Computed substitution series for a nanobody (VHH) against a DUF285 domain-containing protein from Phocaeicola

Target, a DUF285 domain-containing protein from Phocaeicola (possibly one domain of it): MSKLYKPGSLKELRELVNNETVCLGDIDTSLITDMSWLFCDSKRTDFDGLETWDTSHVTTMERMFLRAKYFNHPIGNWDVSSVTNMECIFCGCSNFISR
Binder, the starting nanobody: EVQLVESGGGLVQPGGSLRLSCAASGFTFNDYSMAWFRQAPGKEREGVSGIVIAVGFKYYADSVKGRFTISSDNAKNTVYLQMNSLRPEDTAVYYCARSSPDYGGRLSTSIVDYWGKGTLVTVSS

Predicted complex (target, then binder):
């Protein structure tokens, strides 16, 4: 099954994730090596499909979810073996803590 | 009261494998990150691997990448460290550690808010 979008750069990927009509599961991330700051200050409450992203070529996730206050989505199957920089990837993610 | 109880340490030959367990209690497990640290004789305690429980994000020190695997069983409030291809330099006391998920990706002792008492791993011929 092919996905609807195949961005070739972080700039293109960021434009897609900031477009509220785009489902994250429709994005083929196999060409992406840089995901730094991607969801910084994101107001998204729905991250469905994010678990399907190909992260195997990603080398940096620095501040990828910085202050993404509603982020609380399973990503345990991501292949992060190529990532060498994940500084502050979840800083300010307040939805990790239950009340 | 917070408790972190490690088990699974022992003596193993180089190239062997061990699986460490850390049973956690006294807090909402899903609200935290969990990590393994180790301290070899005469050395400072160093980070080995961590996991942000709520989202399952896993990370490793460069020295153990490809050989060690962290995992969790969230229903049992337990974190595991599968250690393969063990080397004599992996000999250390291994500590289970708890930290804020905001510090996910970091393996510094400064972010740890609670330590287990440790389990000894000896890799020797």

Residues are numbered sequentially along each chain as shown, not by an antibody numbering scheme. The site on the target was formed mostly by loops, running from M61 through F71–G76, W78, V80 and S81 to M86 and I89–C93, with I97 and S98 near the end of the chain; S94 and F96 lay in helical segments. It was largely hydrophobic and rich in aromatic side chains. In the starting model, the binder's CDR1 reached it through D31, its CDR2 through V52, V55, F57 and Y59, and its CDR3 through P101. V55 also joined its backbone to the backbones of target I75 and G76 by hydrogen bonds. Both the complexes and the changes in binding described below were computed with a structure prediction model; none was measured. Each variant was compared with the working design, meaning the best design so far.

1. The first variant carried P101I in CDR3. P101 had rested against the aromatic ring of target F96. With P101I made in this binder, binding to the target was predicted to go down by a large margin, and the working design was retained. The model could not place I101 reliably against the target, so no new contacts can be described. Isoleucine lacks the rigid ring of proline, and a loosened loop may have contributed.

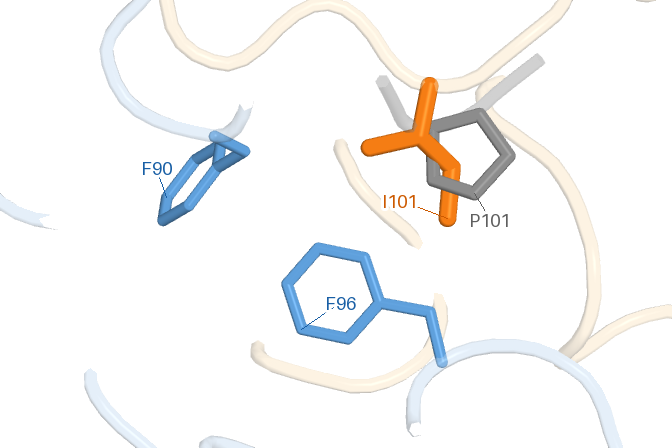
P101I in close-up, with the old side chain in gray, the new one in orange and target residues F90 and F96 in blue, the variant laid onto the earlier design's pose. Here and below, any dashes link polar atoms that lie close in one sampled model; the text follows the consensus of the predictions, so the two can differ.

2. The next substitution was D31Y in CDR1. D31 had packed against target I97 and formed hydrogen bonds with both the backbone and the side chain of target S98. Given D31Y, the variant was expected to fall far short of the working design in binding the target, and it was not carried forward. Its interface was not predicted with confidence. Tyrosine is much larger than aspartate and has no negative charge, so it probably could not take over the small acid's polar role beside S98.

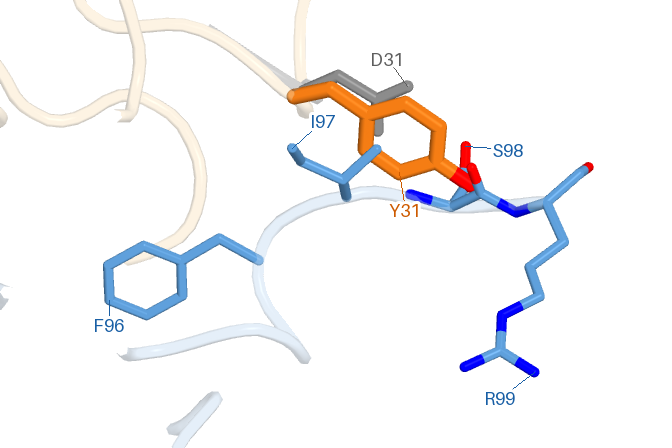
D31Y in close-up, with target residues F96, I97, S98 and R99, the variant laid onto the earlier design's pose.

3. This variant combined T28V in CDR1 with G104N in CDR3. T28 had only grazed target S98, and G104 had come just within reach of target M86, I89 and F90. For the T28V/G104N variant, predicted affinity for the target fell far below that of the working design, which stayed in place. The model offered no dependable arrangement for either new residue. A polar asparagine may sit poorly beside such hydrophobic neighbors, but the two changes were made together and their effects cannot be separated.

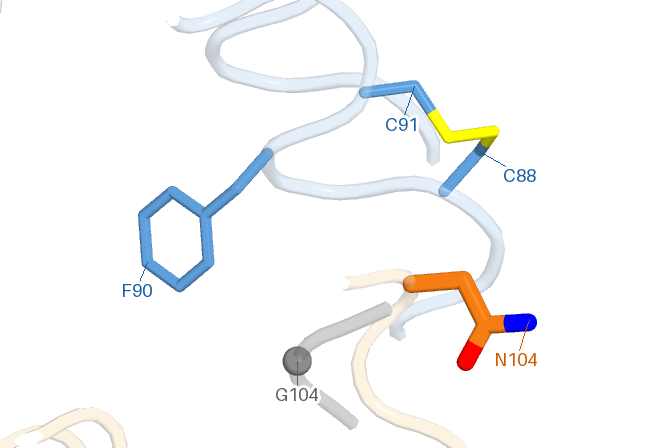
G104N in close-up, with target residues C88, F90 and C91, the variant laid onto the earlier design's pose.

4. Y59F altered a CDR2 residue whose side chain had packed against target M86. The substitution removes a single hydroxyl group and keeps the aromatic ring. According to the prediction, the Y59F variant bound the target far worse than the working design, which was left unchanged. No trustworthy pose was obtained for F59. The modeled contacts do not explain so large a loss, because they showed no hydrogen bond between Y59 and the target.

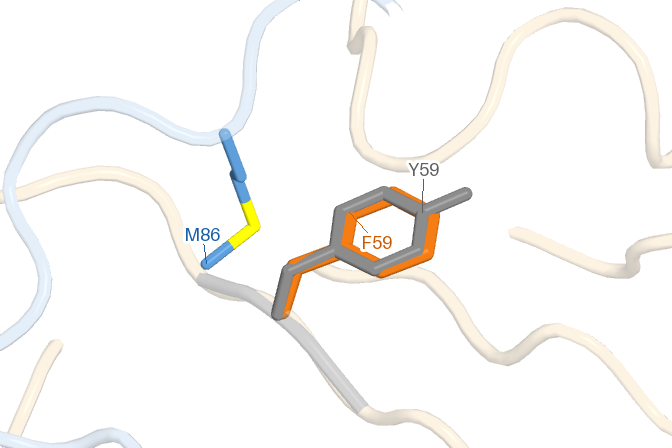
Y59F in close-up, with target residue M86, the variant laid onto the earlier design's pose.

5. The binder was next altered by F57V, also in CDR2. F57 had the broadest hydrophobic contact of any binder side chain, touching target I75, V80, M86, I89 and F90. The binder's predicted grip on the target was greatly loosened, and the substitution was dropped. V57 could not be positioned with confidence. Valine is far smaller than phenylalanine and has no ring, so it probably left much of this hydrophobic surface uncovered.

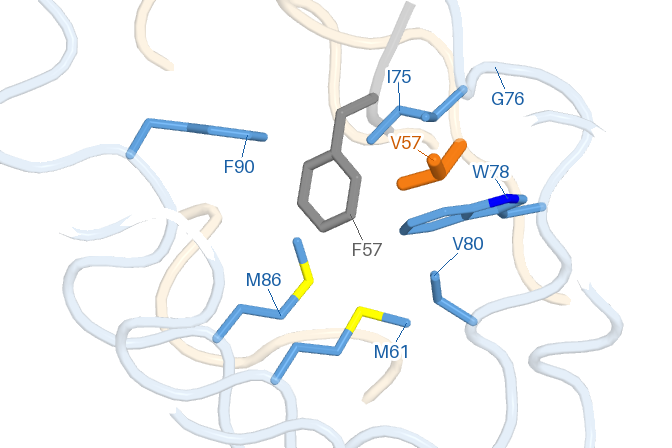
F57V in close-up, with target residues M61, I75, G76, W78, V80, M86 and F90.

6. F57L tested a different aliphatic side chain at the same position, replacing the same phenylalanine and its contacts with I75, V80, M86, I89 and F90 of the target. With F57L made in this binder, predicted binding to the target stayed about where it was, and the working design kept F57. L57 still packed against I75, V80, M86 and F90, though no longer against I89. Elsewhere, binder V55 gained contact with F90, and K65 packed against target S81 and hydrogen-bonded to its backbone, while Y59 lost M86. Leucine reaches further than valine, which may be why most of the contact survived.

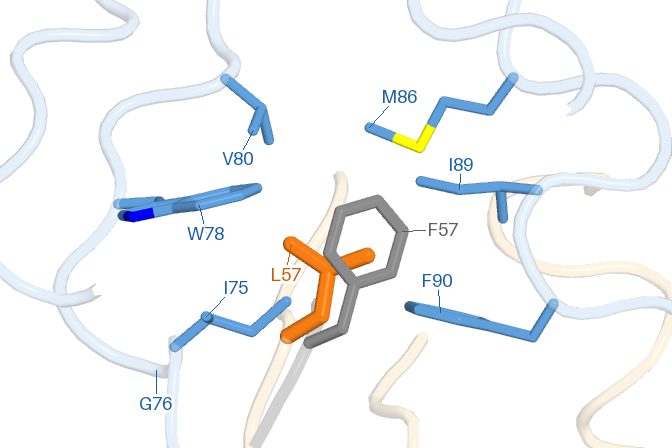
F57L in close-up, with target residues I75, G76, W78, V80, M86, I89 and F90.

7. T28N in CDR1 was paired with D102N in CDR3. T28 had lain at the edge of contact with target S98, and D102 had made only marginal contact with target F90, C91, G92 and C93. Given T28N/D102N, the variant was expected to roughly equal the working design in binding the target, so neither substitution was adopted. The binder settled into a different pose. N28 had no lasting contact with the target, whereas N102 packed against target E87 and formed a backbone-to-backbone hydrogen bond with M86. These gains may have been offset by contacts lost in the shift, but the model does not settle the point.

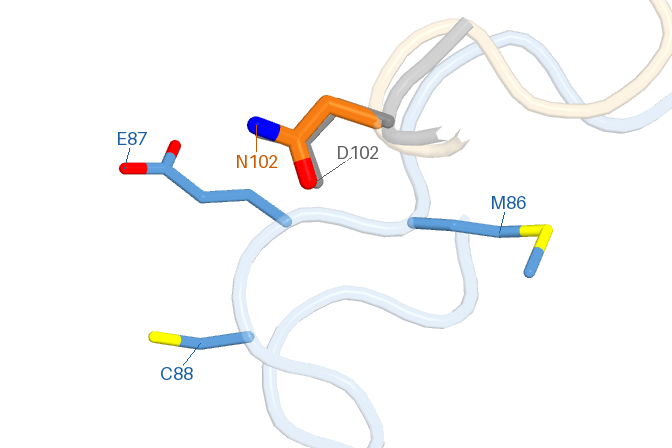
D102N in close-up, with target residues M86, E87 and C88, the old binder laid onto the new pose.

8. G105D placed an acidic side chain in CDR3 where glycine had come only marginally near target M86. For the G105D variant, predicted affinity for the target fell far below that of the working design, which was kept. This happened although D105 gained contacts: it packed against target M86 and E87, and its side chain hydrogen-bonded to the backbone of C88. Aspartate and E87 both carry negative charge, and their repulsion may have outweighed the new bond.

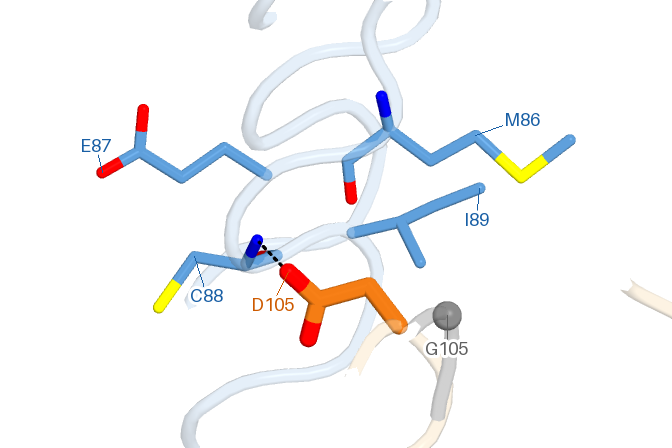
G105D in close-up, with target residues M86, E87, C88 and I89.

9. G56N changed a CDR2 glycine that had touched target G76 only lightly. According to the prediction, the G56N variant bound the target far worse than the working design, and G56 was retained. N56 packed against G76 and formed a backbone-to-backbone hydrogen bond with it, while the neighboring V55 lost its own such bond to the same residue. One bond was in effect exchanged for another, so the contacts alone do not account for the size of the drop.

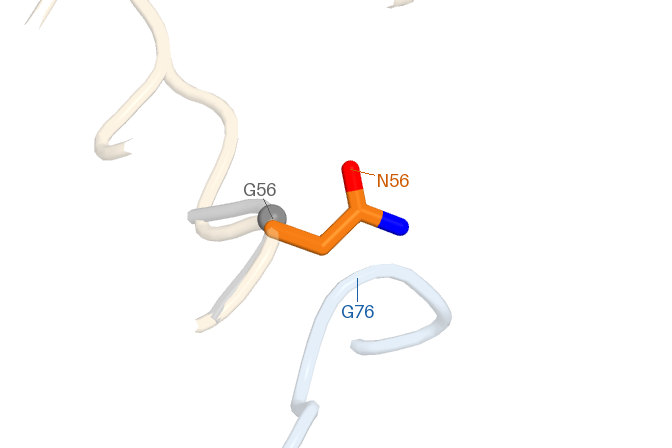
G56N in close-up, with target residue G76.

10. The binder was altered by Y103D in CDR3, at a position with no steady contact with the target. Its predicted grip on the target was tightened, and Y103D was carried forward into a new working design. D103 had no steady target contact either. Any benefit was therefore probably indirect, perhaps through the loop itself, and the contacts do not show how it arose.

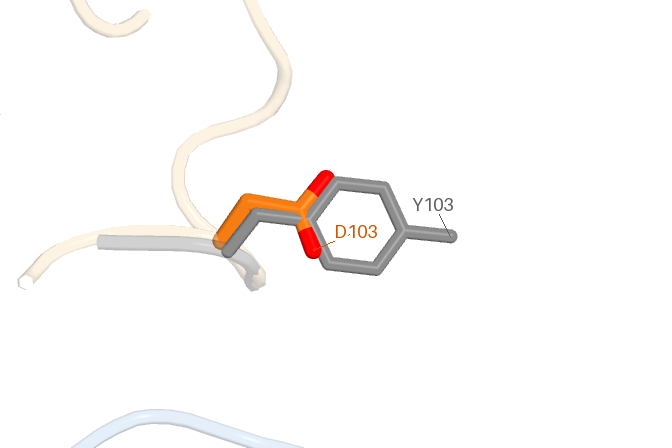
Y103D in close-up; no target residue is close enough to be drawn.

11. G56H in CDR2 was combined with D102Y in CDR3. G56 had skimmed target I75 and G76, and D102 had made slight contact with F90, C91, G92 and C93. With G56H/D102Y made in this binder, binding to the target was predicted to go up, and both substitutions entered the working design. H56 remained at the margin of I75 and G76. Y102 packed against target C93, F96 and I97, and its side chain hydrogen-bonded to the backbone of C93. Binder A54 also came to rest on F96, while V55 lost its backbone bond to G76. Tyrosine offers both an aromatic surface and a polar hydroxyl, which plausibly suited this mixed patch, but this variant alone cannot divide the credit between the two changes.

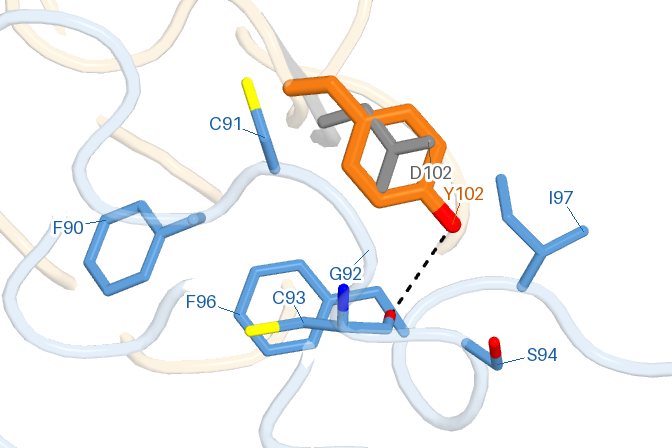
D102Y in close-up, with target residues F90, C91, G92, C93, S94, F96 and I97.

12. I111V shortened a CDR3 side chain that had no steady contact with the target. Given I111V, the variant was expected to fall short of the working design in binding the target, and I111 was kept. V111 likewise made no steady contact. The effect was presumably indirect, since valine is slightly smaller and may support the loop less well, but the contacts offer no direct explanation.

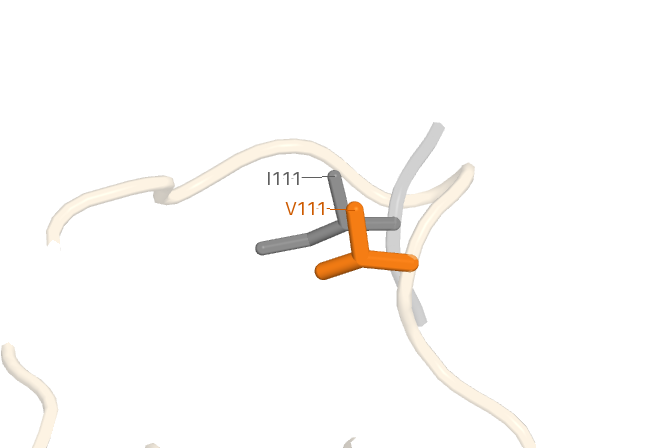
I111V in close-up; no target residue is close enough to be drawn.

13. Y102D restored the original aspartate at position 102 while leaving the rest of the working design intact. Y102 had packed against target C93, F96 and I97 and hydrogen-bonded to the backbone of C93. For the Y102D variant, predicted affinity for the target fell relative to the working design, and Y102 stayed. D102 packed against target C91, and its side chain hydrogen-bonded to the backbone of G92. A polar bond was thus still available, but the aromatic surface was gone, a likely reason for the loss. Here the change at 102 was isolated, and tyrosine was favored over aspartate.

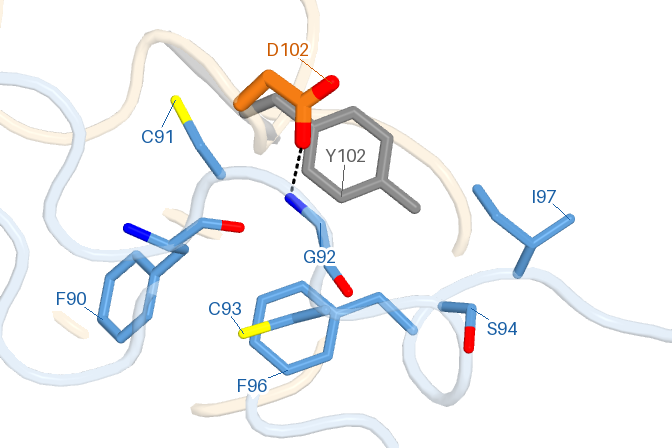
Y102D in close-up, with target residues F90, C91, G92, C93, S94, F96 and I97.

14. Two CDR2 residues were changed together in A54I/F57I. A54 had packed against target F96, and F57 had covered M61, I75, W78, V80, M86, I89 and F90. According to the prediction, the A54I/F57I variant bound the target far worse than the working design, which was retained. Neither isoleucine was placed with confidence. Isoleucine is bulkier than alanine and lacks the ring of phenylalanine, so either position could have been responsible.

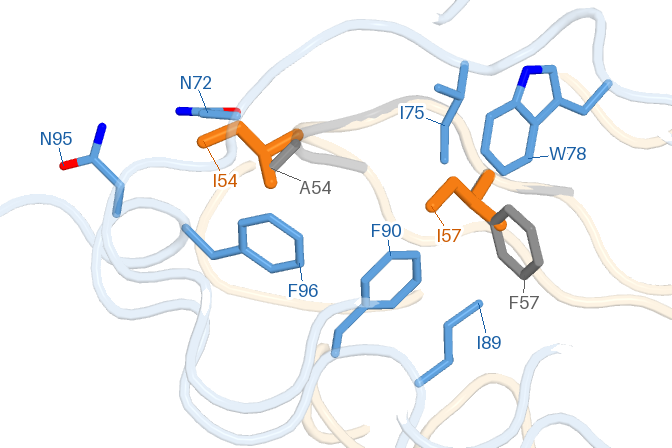
F57I and A54I in close-up, with target residues N72, I75, W78, I89, F90, N95 and F96, the variant laid onto the earlier design's pose.

15. The binder was altered by G104A in CDR3, where glycine had only brushed target M86 and I89. Its predicted grip on the target was tightened, and G104A joined the working design. A104 packed against target F90, and Y102 gained contact with the same ring. The small, nonpolar methyl group of alanine probably suited this hydrophobic surface.

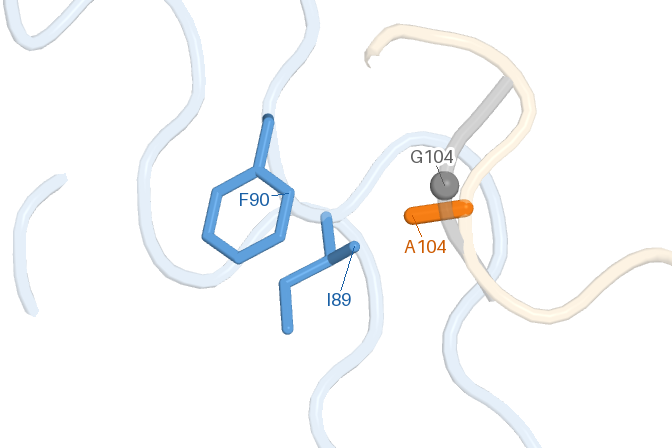
G104A in close-up, with target residues I89 and F90.

16. D31G in CDR1 was paired with Y102W in CDR3. D31 still packed against target I97 and hydrogen-bonded to the backbone and side chain of S98; Y102 packed against F90, C93 and I97 and hydrogen-bonded to the backbone of C93. With D31G/Y102W made in this binder, binding to the target was predicted to go down, and neither change was kept. G31 came only loosely near F96 and I97. W102 packed against C91 and G92, with its side chain hydrogen-bonded to the backbone of F90, and binder K65 no longer packed against S81. Glycine has no side chain with which to replace aspartate's bonds, though the share of the loss due to each change is unknown.

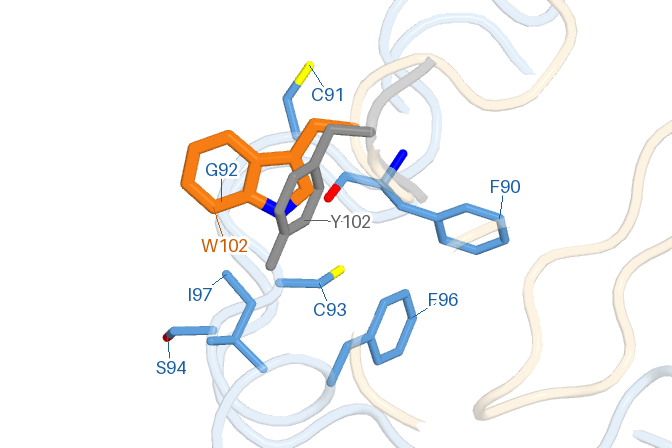
Y102W in close-up, with target residues F90, C91, G92, C93, S94, F96 and I97.

17. F57L was tried again, now in the updated working design, where F57 packed against target I75, W78, V80, M86, I89 and F90. Given F57L, the variant was expected to fall far short of the working design in binding the target, so F57 remained. L57 held only I75, M86 and F90. Binder V55 gained F90, while Y102 lost its packing and hydrogen bond at C93, instead packing against C91 and forming a backbone-to-backbone hydrogen bond with F90. The smaller, non-aromatic leucine probably covered too little of the surface in this context, where the surrounding contacts differed from those in the earlier test.

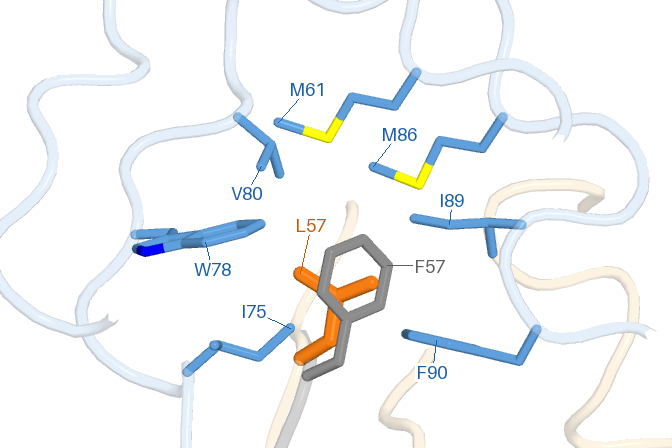
F57L in close-up, with target residues M61, I75, W78, V80, M86, I89 and F90.

18. D31E in CDR1 was combined with Y102S in CDR3. The residues replaced were the same pair as in variant 16, with the same contacts: D31 at I97 and S98, and Y102 at F90, C93 and I97. For the D31E/Y102S variant, predicted affinity for the target fell relative to the working design, which was left as it stood. E31 only skirted F96, and S102 lay loosely near C88 and C91. Serine is small and has no ring, so it probably could not replace tyrosine's packing, but the contribution of the longer acid at 31 was not isolated.

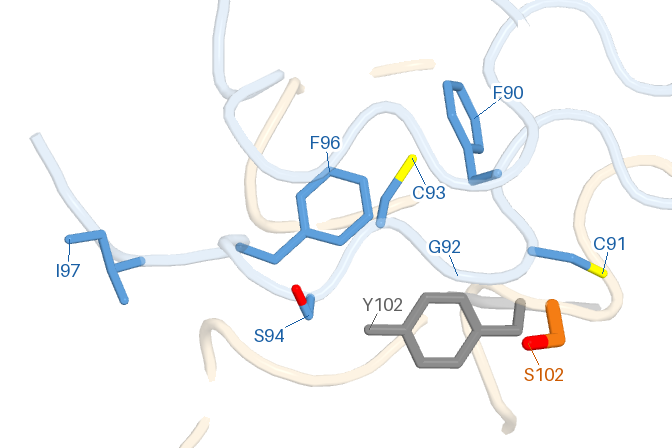
Y102S in close-up, with target residues F90, C91, G92, C93, S94, F96 and I97.

The best design overall was therefore the one reached at variant 15, carrying G56H, D102Y, Y103D and G104A. It was predicted to bind far better than the starting nanobody, with a confidently modeled interface.
Final binder: EVQLVESGGGLVQPGGSLRLSCAASGFTFNDYSMAWFRQAPGKEREGVSGIVIAVHFKYYADSVKGRFTISSDNAKNTVYLQMNSLRPEDTAVYYCARSSPYDAGRLSTSIVDYWGKGTLVTVSS

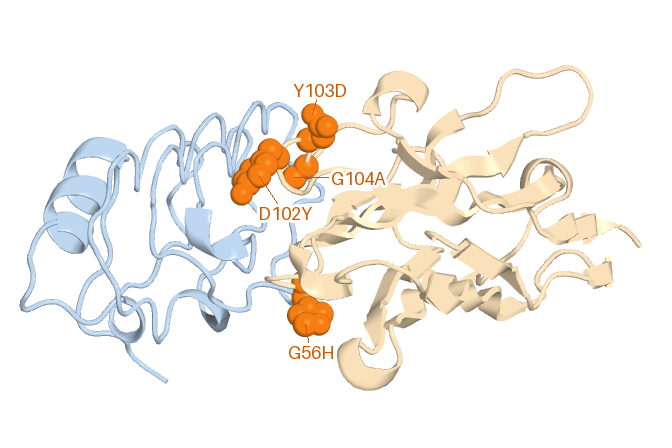
The whole final complex, with the target in pale blue, the binder in pale orange and the side chains that differ from the start shown as orange spheres.

Taken together, the predictions favor a binder that covers the target's hydrophobic surface with well-fitted side chains and adds a few polar contacts at its edge. Position 57 calls for a large aromatic residue: valine was strongly disfavored, and leucine matched phenylalanine in the starting design but not in the improved one. At position 102, tyrosine was favored over aspartate in a direct test; tryptophan and serine also fared worse, though each was paired with a change at D31. D31 itself appears best kept as aspartate, facing target I97 and S98. Tyrosine failed there alone, while glycine and glutamate were tested only in pairs.

Position 104 favors a small, nonpolar residue, with alanine preferred to glycine; asparagine there belonged to a failed pair. P101 and Y59 are best retained, even though the contacts do not explain why the hydroxyl of Y59 should matter so much. An acid at position 105, near target E87, is best avoided, as is asparagine at 56. Histidine at 56 was accepted alongside D102Y, so its own value is unknown, and the same doubt covers isoleucine at 54, which failed alongside F57I. Positions 103 and 111 show that residues without steady target contact can still shift the prediction. V52, V55 and K65 also contribute contacts in the final model, but they were never varied, so their preferences remain untested.